# Reading a nanobody interface, one mutant at a time

The target is a 3-hydroxyacyl-ACP dehydratase from Bacteroidota, possibly shown as a single domain. Enzymes of this family work in fatty acid synthesis.

Target sequence: MKKLFTIESVTATEPGNFRATARLNTTHEVFQGHFPEVPILPGVCSLYLIRICTETILGKKLQYVAVGTCKFSSVVEPLREETLLMNAKTEVQEETNEIKVSAELQYGTHPVLKMQALMKEVGI

The binder is a nanobody, numbered sequentially along the chain shown rather than by an antibody scheme.

Starting design: QVQLQESGGGLVQAGGSLRLSCAASGQTSTITQMGWFRQAPGKEREFVALISWINGIGYYADSVQGRFTISRDNAETTVYLQMNSLKPEDTAVYYCAAKSRPSRLEAGYYDYWGQGTQVTVSS

Co-folded model of the target and the binder:
């Protein structure tokens, strides 16, 4: 599968917190499959992007345990060349050794996702 | 056990460039992340950049984003820091660090540290 995202930057804001920018591959097959006349970025693709950025920060392979609050706002318009912007906060849960992640994702001026979730290291 | 050896430090004029290298040896197959920290005299050690062995993505401090580029060579277990547009405030001892399995989950925790290499940027 061709890459859906090209991550351009991941920048620390505080320990464990980050801002990331990515370019969306607007010709990706995901936009051609289900709704060719109204292209939509599937929510699972946004969750994937959040996970790979979090894995970068922590140096661990991670999996989602739970997605708590999750608001999807706008559809992504892939014909417009815009930046995906992510702001995220991570916090290790000492009692469970899980990671609480709060993330917001925008495409240009359009909010895409606002989410809180728990992740854990794969194989634990 | 993993040992880290930095090289490439030196004296450079403001606006110039340097490339740091960090070679890992020992049990390197367990490394998941390598990065760079720096410490100027009288200051706390601060994060500069890291690169993930899981996905190859670089992660940078805001103060160096756009000027520094981290990269890796998987065959040699070596990480490089290309430092462009250097400023006097970049003057510090630069330390290589590595995270290895098993490791603590906390962001910014590193299991292994090098001895450091001096970078001096003259105005």
């Amino acid at each position: 599968m061709k890459k859906l995202f090209t991550i351009e930057s991941v920048t620390a804001t505080e320990p464990g917190n980050f801002r990331a920018t990515a370019r969306l591959n607007t010709t990706h097959e995901v936009f051609q499959g289900h709704f060719p006349e109204v292209p939509i970025l599937p929510g699972v693709c946004s969750l994937y992007l959040i996970r790979i950025c979090t894995e970068t920060i922590l140096g661990k392979k991670l999996q989602y345990v739970a997605v708590g609050t999750c608001k999807f706002s706008s559809v992504v318009e892939p014909l417009r060349e815009e930046t995906l912007l992510m702001n995220a906060k991570t916090e290790v849960q000492e009692e469970t050794n899980e990671i609480k992640v709060s993330a917001e994702l925008q495409y240009g001026t359009h909010p895409v996702l606002k989410m809180q979730a728990l992740m854990k290291e794969v194989g634990i | 056990q993993v040992q880290l050896q930095e090289s490439g430090g030196g004296l450079v004029q403001a606006g110039g460039s340097l490339r740091l290298s960090c070679a890992a040896s020992g049990q390197t197959s367990t490394i998941t992340q390598m990065g760079w920290f720096r410490q100027a005299p009288g200051k706390e050690r601060e994060f500069v950049a890291l690169i993930s062995w899981i996905n190859g993505i670089g992660y940078y401090a805001d103060s160096v984003q756009g000027r520094f580029t981290i990269s890796r060579d998987n065959a040699e277990t070596t990480v490089y820091l290309q430092m462009n547009s250097l400023k006097p405030e970049d003057t510090a001892v630069y330390y290589c660090a590595a995270k290895s399995r098993p490791s603590r989950l906390e962001a910014g925790y590193y299991d292994y540290w090098g001895q450091g290499t001096q970078v001096t940027v003259s105005s």

Every structure and every outcome below comes from computation; nothing here has been measured.

In the starting model, the nanobody's Tyr60 pairs backbone to backbone with target Val10 and Ala12, while its Asp62 forms a salt bridge with target Arg19 and its Gln65 hydrogen-bonds to target Thr11. The first two CDRs cover the target stretch from Ile52 to Lys61: the side chains of binder Thr32 and Gln33 hydrogen-bond to backbone there, and binder Asn55 and Ile57 settle around Thr56. CDR3 reaches over target Leu58 and Lys60 towards Asn97 and Ile99. This design is the first baseline, and each mutant is compared with the baseline of its moment.

## 1. Ser52Gly, Tyr59Asn, Ser103Tyr and Arg104Leu

What outcome do you predict for complex formation with the target when these four substitutions go in together? In the baseline, binder Ser52 packs on target Thr56, and Tyr59 lies across Val10, Thr11, Ala12 and Ile57. The backbone of Ser103 hydrogen-bonds to target Lys60, which Arg104 only grazes.

Result: Complex formation is predicted to be strongly disfavoured, so the baseline stays. The model offers no reliable placement for the mutant, and new contacts cannot be read. One possible factor is Asn59, which puts a polar group where tyrosine met largely apolar target residues.

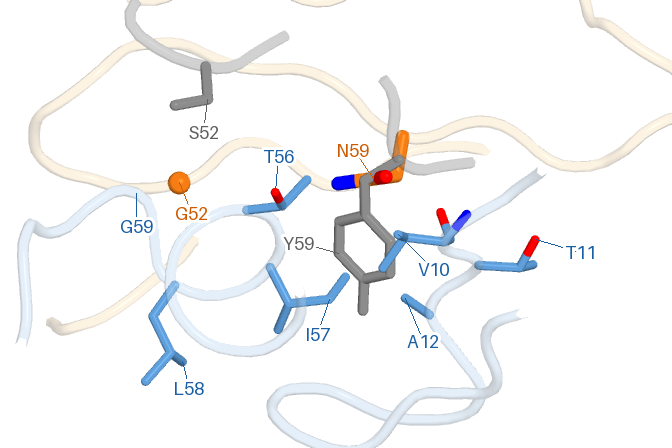
Ser52Gly and Tyr59Asn near target Val10, Ala12 and Thr56, with old side chains gray, new ones orange and target residues blue. Dashes in these pictures mark polar contacts in a single prediction; the text counts only contacts that most of the models share.

## 2. Trp53Arg, Arg104Lys and Gly108Asp

Compared with the baseline, does this triple mutant have improved binding to the target? Binder Trp53 and Gly108 make no steady contact with the target, and Arg104 has only a light touch on target Lys60.

Result: No, predicted binding declines sharply, and the baseline is kept. The mutant's position on the target is too uncertain to interpret. Since none of the replaced residues holds a firm contact, the interface does not explain the fall.

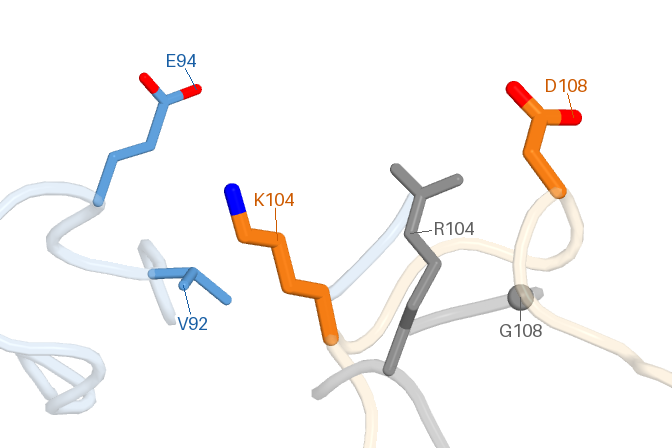
Arg104Lys and Gly108Asp, modelled onto the earlier pose, with target Val92 and Glu94.

## 3. Ser52Ala, Lys99Arg and Pro102Tyr

Should you expect these substitutions to leave binding to the target intact, or to change it? Binder Ser52 packs on target Thr56, the side chain of Lys99 hydrogen-bonds to the backbone of target Leu58, and Pro102 has no steady partner.

Result: Change it, much for the worse, according to the prediction. The baseline stands. No dependable pose emerges, and the contacts leave the result unexplained: arginine even keeps lysine's positive charge.

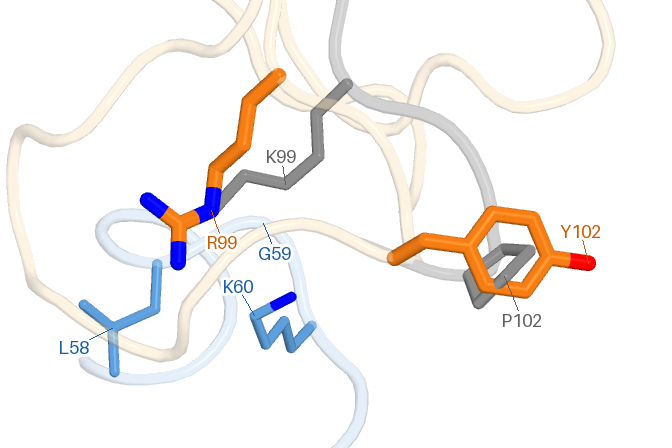
Lys99Arg and Pro102Tyr near target Leu58, Gly59 and Lys60.

## 4. Asn55Gln and Tyr59Pro

Before this double mutant goes on the order sheet: does it hurt binding to the target? Binder Asn55 hydrogen-bonds to target Thr56 and to the backbone of target Ile52. Tyr59 packs on target Val10, Thr11, Ala12 and Ile57.

Result: Yes, predicted binding suffers badly, and the baseline is unchanged. The mutant cannot be placed with confidence. Proline's rigid ring may disturb the chain beside Tyr60, whose backbone pairs with the target, but Asn55Gln changes at the same time and could contribute.

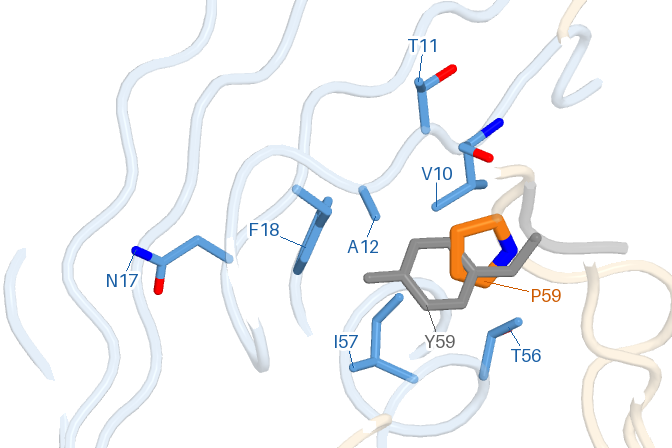
Tyr59Pro, modelled onto the earlier pose, near target Val10, Ala12 and Ile57.

## 5. Thr30Ser, Ile57Leu and Leu105Ile

Three gentle-looking substitutions: how do you predict they affect complex formation? Binder Thr30 has no steady target contact. Ile57 packs on target Ile7 and Thr56, and Leu105 packs on target Lys60, Val92, Asn97 and Ile99.

Result: Complex formation is predicted to be strongly disfavoured, so nothing carries forward. The modelled complex is not settled enough to show new contacts. Every swap keeps the general character of its side chain, so the size of the drop remains unexplained.

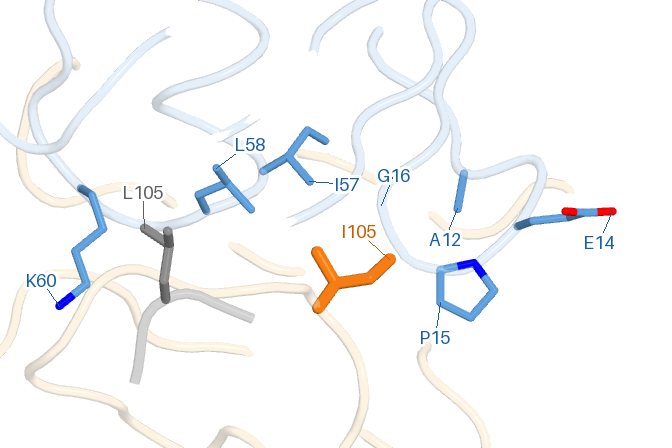
Leu105Ile, modelled onto the earlier pose, near target Ala12, Pro15, Leu58 and Lys60.

## 6. Ile57Leu, Arg104Lys and Leu105Ile

Against the same baseline, is binding improved in this mutant? Binder Ile57 again starts on target Ile7 and Thr56, and Leu105 on target Lys60, Val92, Asn97 and Ile99. Arg104 merely brushes Lys60.

Result: No, binding is predicted to decline by a wide margin, and the baseline remains. Once more the pose is not trustworthy. Charge is conserved at 104 and apolar character at 57 and 105, so simple chemistry does not single out a cause.

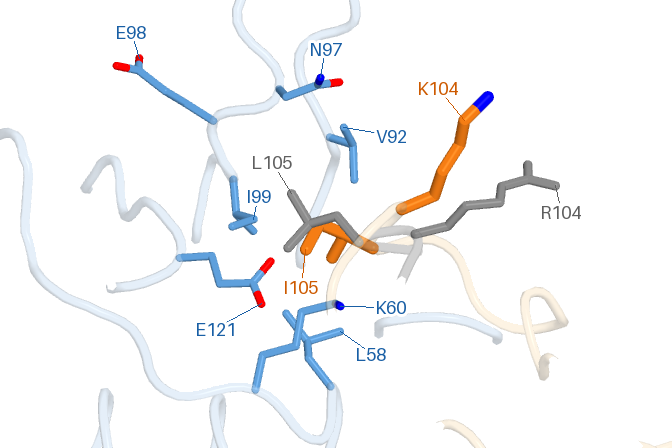
Arg104Lys and Leu105Ile near target Lys60, Val92, Asn97 and Ile99.

## 7. Lys99Arg, Pro102Tyr and Leu105Ile

Would you expect binding to stay intact here, or to change? Binder Lys99 hydrogen-bonds to the backbone of target Leu58, Pro102 has no steady contact, and Leu105 packs on target Lys60, Val92, Asn97 and Ile99.

Result: Change it, for the better, says the prediction. This mutant becomes the baseline, with all three substitutions carried forward. Arg99 keeps the bond to Leu58 and also packs on it, despite sitting near the like charge of target Lys60. Tyr102 now packs on target Ile124, Ile105 gives up only Val92, and the backbone of Arg101 gains a hydrogen bond to Lys60. The aromatic ring on apolar Ile124 may help, though the three changes cannot be separated.

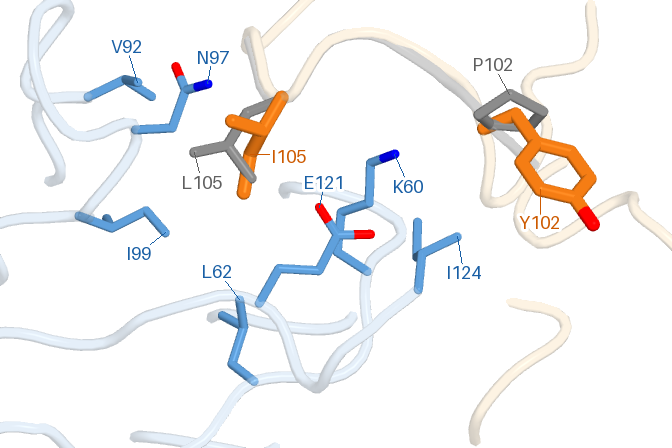
Pro102Tyr and Leu105Ile near target Lys60, Asn97, Ile99 and Ile124.

## 8. Thr32Leu and Tyr102Gln

Does this double mutant hurt binding, or is it safe to order? The side chain of binder Thr32 hydrogen-bonds to the backbone of target Gly59, and Tyr102 packs on target Ile124.

Result: Yes, it hurts: predicted binding falls steeply, and the baseline holds. Here the contacts can be read. Leu32 only skims target Gly59 and Lys60, Gln102 has a faint touch on Lys60, and binder Ser52 loses its packing on Thr56. Leucine's side chain cannot hydrogen-bond, which probably matters, but the loss at 102 may contribute too.

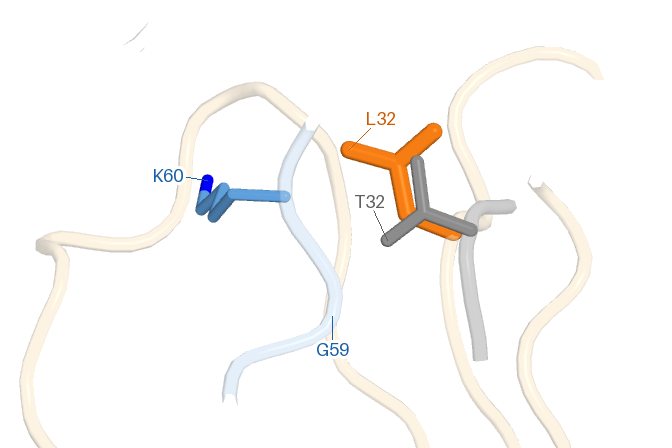
Thr32Leu near target Gly59 and Lys60.

## 9. Asn55Lys, Arg99Glu and Ser103Phe

What do you predict for complex formation with this trio? Binder Asn55 hydrogen-bonds to target Thr56 and the backbone of Ile52. Arg99 bonds to the backbone of Leu58 and packs on it, and the backbone of Ser103 bonds to Lys60.

Result: Complex formation is predicted to be heavily disfavoured, and the baseline stays. The mutant has no well-defined seat on the target. Lysine, long and charged, is likely a poor stand-in for asparagine's compact amide, but three contact residues change at once.

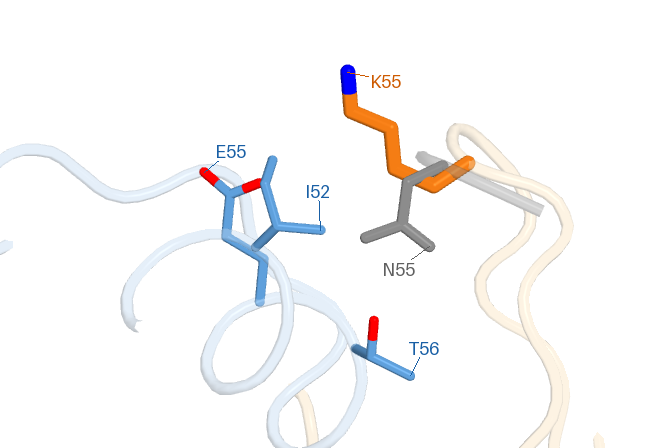
Asn55Lys, modelled onto the earlier pose, near target Ile52, Glu55 and Thr56.

## 10. Gln33Leu, Ile54Leu, Gly58Val and Tyr59Phe

Set beside the baseline, does this mutant bind the target better? The side chain of binder Gln33 hydrogen-bonds to the backbone of target Thr56 and Ile57 and packs on Gly59. Ile54 packs on target Lys60 and Lys61, Gly58 lightly meets Val10, and Tyr59 packs on Val10, Ala12, Thr56 and Ile57.

Result: No, the prediction is a large decline, and the baseline is retained. The model does not commit to a pose. Leu33 cannot replace glutamine's hydrogen bonds, a plausible contributor among four changes.

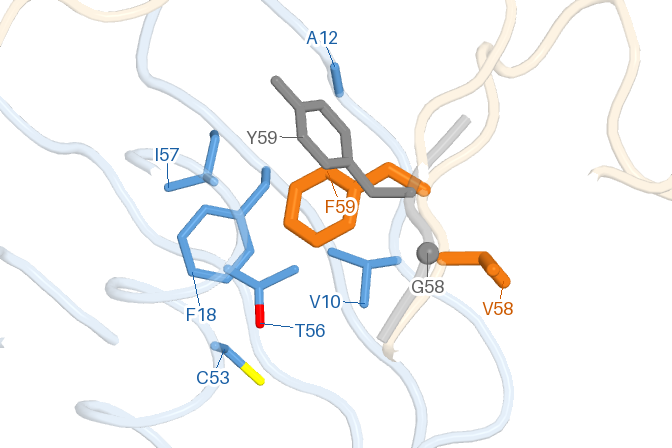
Gly58Val and Tyr59Phe near target Val10, Ala12, Thr56 and Ile57.

## 11. Ser52Ala, Ile54Leu, Arg104Lys and Gly108Asp

Is binding left intact by these four, or altered? Binder Ser52 packs on target Thr56, Ile54 packs on target Lys60 and Lys61, Arg104 grazes Lys60, and Gly108 has no steady contact.

Result: Altered, for the better, by prediction. All four substitutions enter the new baseline. Ala52 still packs on Thr56, Leu54 keeps Lys61 but not Lys60, Lys104 still grazes Lys60, and Asp108 lightly touches target Pro15. Binder Asn55 loses its bond to Ile52. The contacts change too little to explain the gain or to assign it.

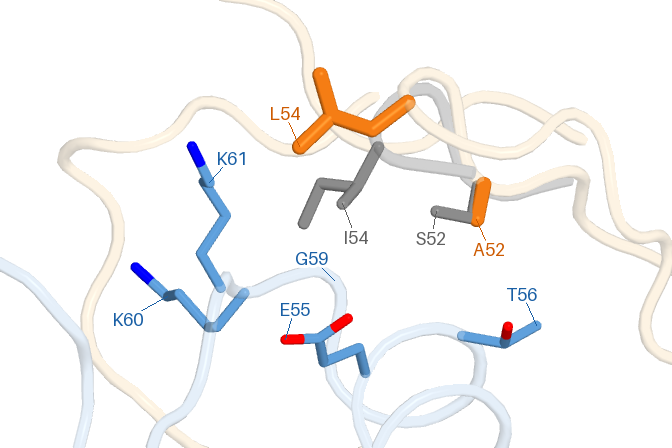
Ser52Ala and Ile54Leu near target Thr56, Lys60 and Lys61.

## 12. Thr32Val, Gly58Ser and Lys104Gly

Before ordering this one, ask: does it harm binding to the target? Binder Thr32 hydrogen-bonds through its side chain to the backbone of target Gly59. Gly58 lightly touches target Val10, and Lys104 does the same to Lys60.

Result: Yes, predicted binding suffers greatly, and the baseline is untouched. The mutant's pose is unreliable. Valine is close to threonine in size but lacks the hydroxyl, so losing the bond to Gly59 is a reasonable suspect, though not an isolated one.

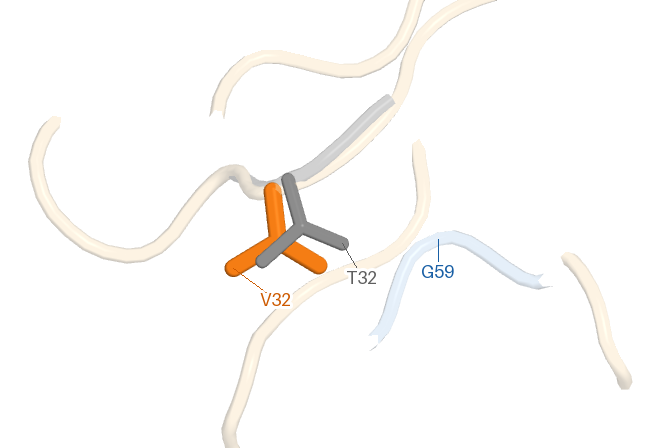
Thr32Val, modelled onto the earlier pose, near target Gly59.

## 13. Ile57Pro, Arg99Thr and Ile105Leu

How do you predict complex formation fares with these three? Binder Ile57 packs on target Ile7 and Thr56. Arg99 hydrogen-bonds to the backbone of Leu58 and packs on Gly59, and Ile105 packs on Lys60, Asn97 and Ile99.

Result: Complex formation is predicted to be strongly disfavoured; the baseline survives. No clear binding arrangement is found. Threonine is much shorter than arginine and may not reach Leu58, while proline at 57 could add its own damage.

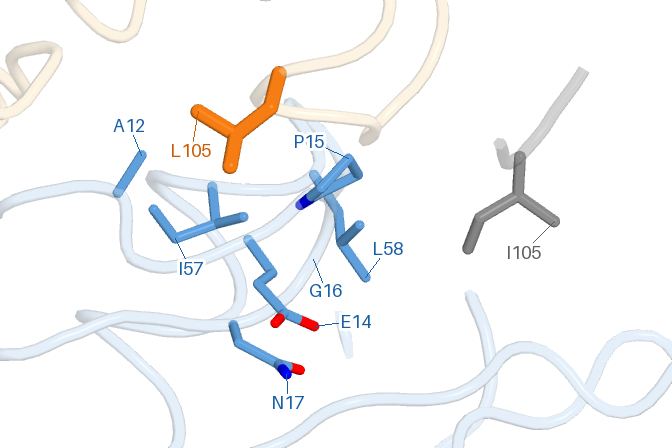
Ile105Leu, modelled onto the earlier pose, near target Ala12, Pro15, Ile57 and Leu58.

## 14. Tyr59Ala and Glu106Ser

Is binding improved over the baseline in this double mutant? Binder Tyr59 packs on target Val10, Thr11, Ala12 and Ile57, whereas Glu106 has no steady contact.

Result: Yes, binding is predicted to improve, and both substitutions join the baseline. Ala59 keeps only Val10, and Ser106 lightly touches target Leu58 and Val92. Elsewhere, binder Leu50 now packs on Thr56 and the backbone of Ser100 hydrogen-bonds to Lys60, while a Ser103 bond to Lys60 is lost. The new contacts may compensate for the missing ring, but the model does not prove it.

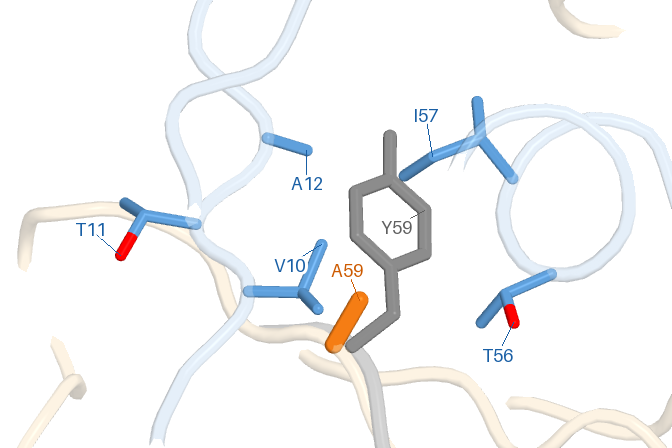
Tyr59Ala near target Val10, Thr11, Ala12 and Ile57.

## 15. Leu50Val and Asp108Thr

Do you expect this pair to leave binding intact or change it? Binder Leu50 packs on target Thr56, and Asp108 packs on target Pro15.

Result: Leave it intact: predicted binding is about the same, and the baseline stays. Val50 touches Thr56 more lightly, while Thr108 still packs on Pro15. Both swaps are modest in size, and valine remains apolar, which fits the small effect.

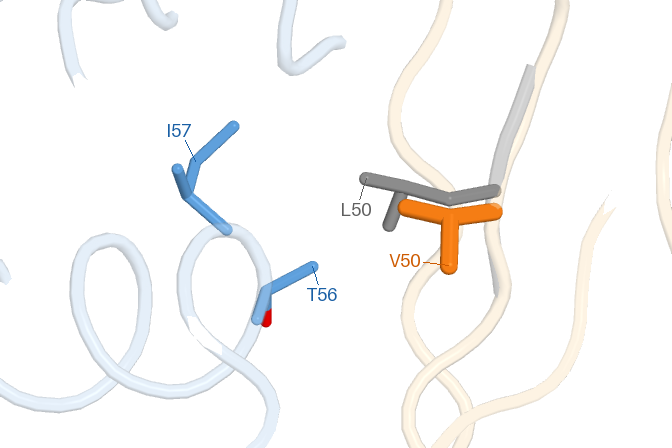
Leu50Val near target Thr56 and Ile57.

## 16. Ile57Leu and Ala59Tyr

Does this mutant hurt binding to the target? Binder Ile57 packs on target Ile7 and Thr56, and Ala59 packs on Val10.

Result: Yes, predicted binding is plainly worse, so the baseline is kept. Tyr59 regains Thr11, Ala12 and Ile57 alongside Val10, but Leu57 keeps only Ile7. Binder Leu50 loses Thr56, and the Ser100 backbone bond to Lys60 disappears. The larger ring's extra contacts apparently do not repay those losses, though Ile57Leu may share the blame.

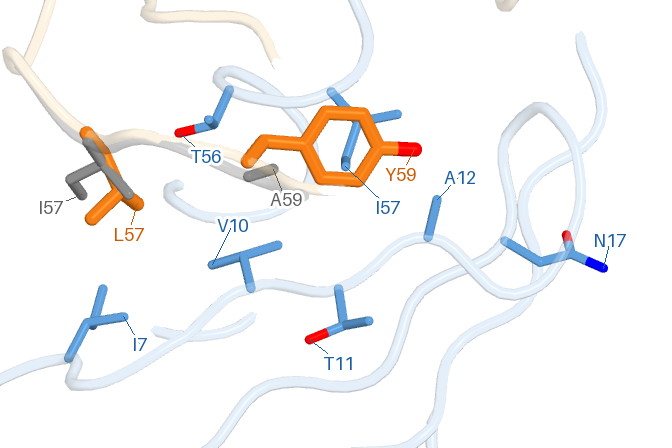
Ile57Leu and Ala59Tyr near target Ile7, Val10, Ala12 and Thr56.

## 17. Asn55Ser, Arg101Gly, Tyr102Phe and Ser103Arg

What is your prediction for complex formation with these four? Binder Asn55 hydrogen-bonds to target Thr56. The backbones of Arg101 and Ser103 each bond to Lys60, which Tyr102 grazes.

Result: Complex formation is predicted to be strongly disfavoured, and the baseline stays. The mutant lacks a credible pose. Serine is shorter than asparagine and may fall short of Thr56, but the CDR3 changes could matter as much.

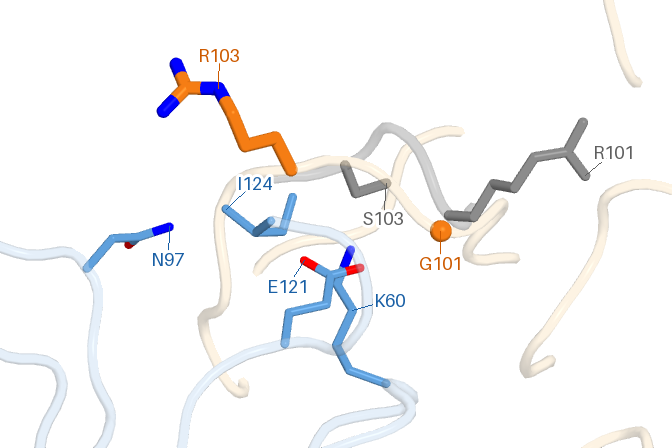
Arg101Gly and Ser103Arg near target Lys60, Asn97 and Ile124.

## The design that remains

The best design is the baseline left by Tyr59Ala and Glu106Ser. It also carries Ser52Ala, Ile54Leu, Lys99Arg, Pro102Tyr, Arg104Lys, Leu105Ile and Gly108Asp, and its predicted binding is far better than the starting design's.

Final design: QVQLQESGGGLVQAGGSLRLSCAASGQTSTITQMGWFRQAPGKEREFVALIAWLNGIGAYADSVQGRFTISRDNAETTVYLQMNSLKPEDTAVYYCAARSRYSKISADYYDYWGQGTQVTVSS

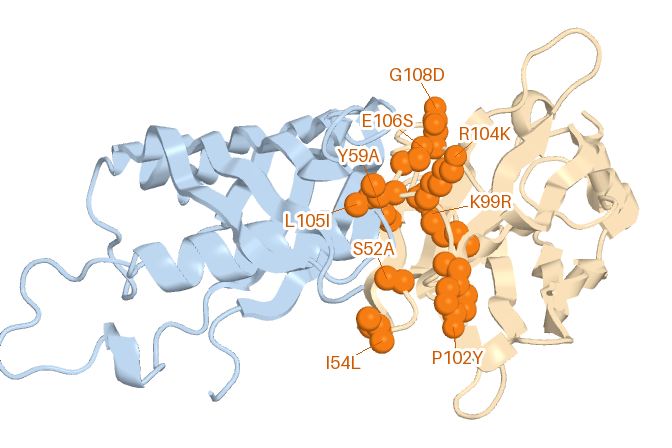
The whole final complex, with the target pale blue, the binder pale orange and the side chains that differ from the start as orange spheres.

## What this target wants from a binder

The predictions favor polar side chains at binder positions 32 and 33, where threonine and glutamine reach the target backbone around Thr56 to Gly59. Apolar replacements there appear only in failing mutants. Asparagine at 55 looks worth keeping for Thr56, as glutamine, lysine and serine all fail in company. Isoleucine at 57 is likewise the safest choice beside Ile7 and Thr56.

At 99, a long, positively charged side chain suits the backbone of Leu58; glutamate and threonine do not prosper. Nearby, the CDR3 backbone bonds to Lys60, and bulky residues at 103 are best avoided. An apolar residue at 105 suits Asn97 and Ile99. At 59, small alanine is favored in the final setting, while asparagine and proline look risky. Positions 50 and 108 tolerate modest swaps. Tyr60, Asp62 and Gln65 hold the Val10 to Arg19 side throughout but are never varied, so their importance is inferred only from contacts.

Most of these lessons come from combined changes and keep that doubt. Ser52Ala, Ile54Leu, Lys99Arg, Pro102Tyr, Arg104Lys, Leu105Ile and Gly108Asp each appear in both a failing and a successful mutant, so a substitution is best judged with its companions.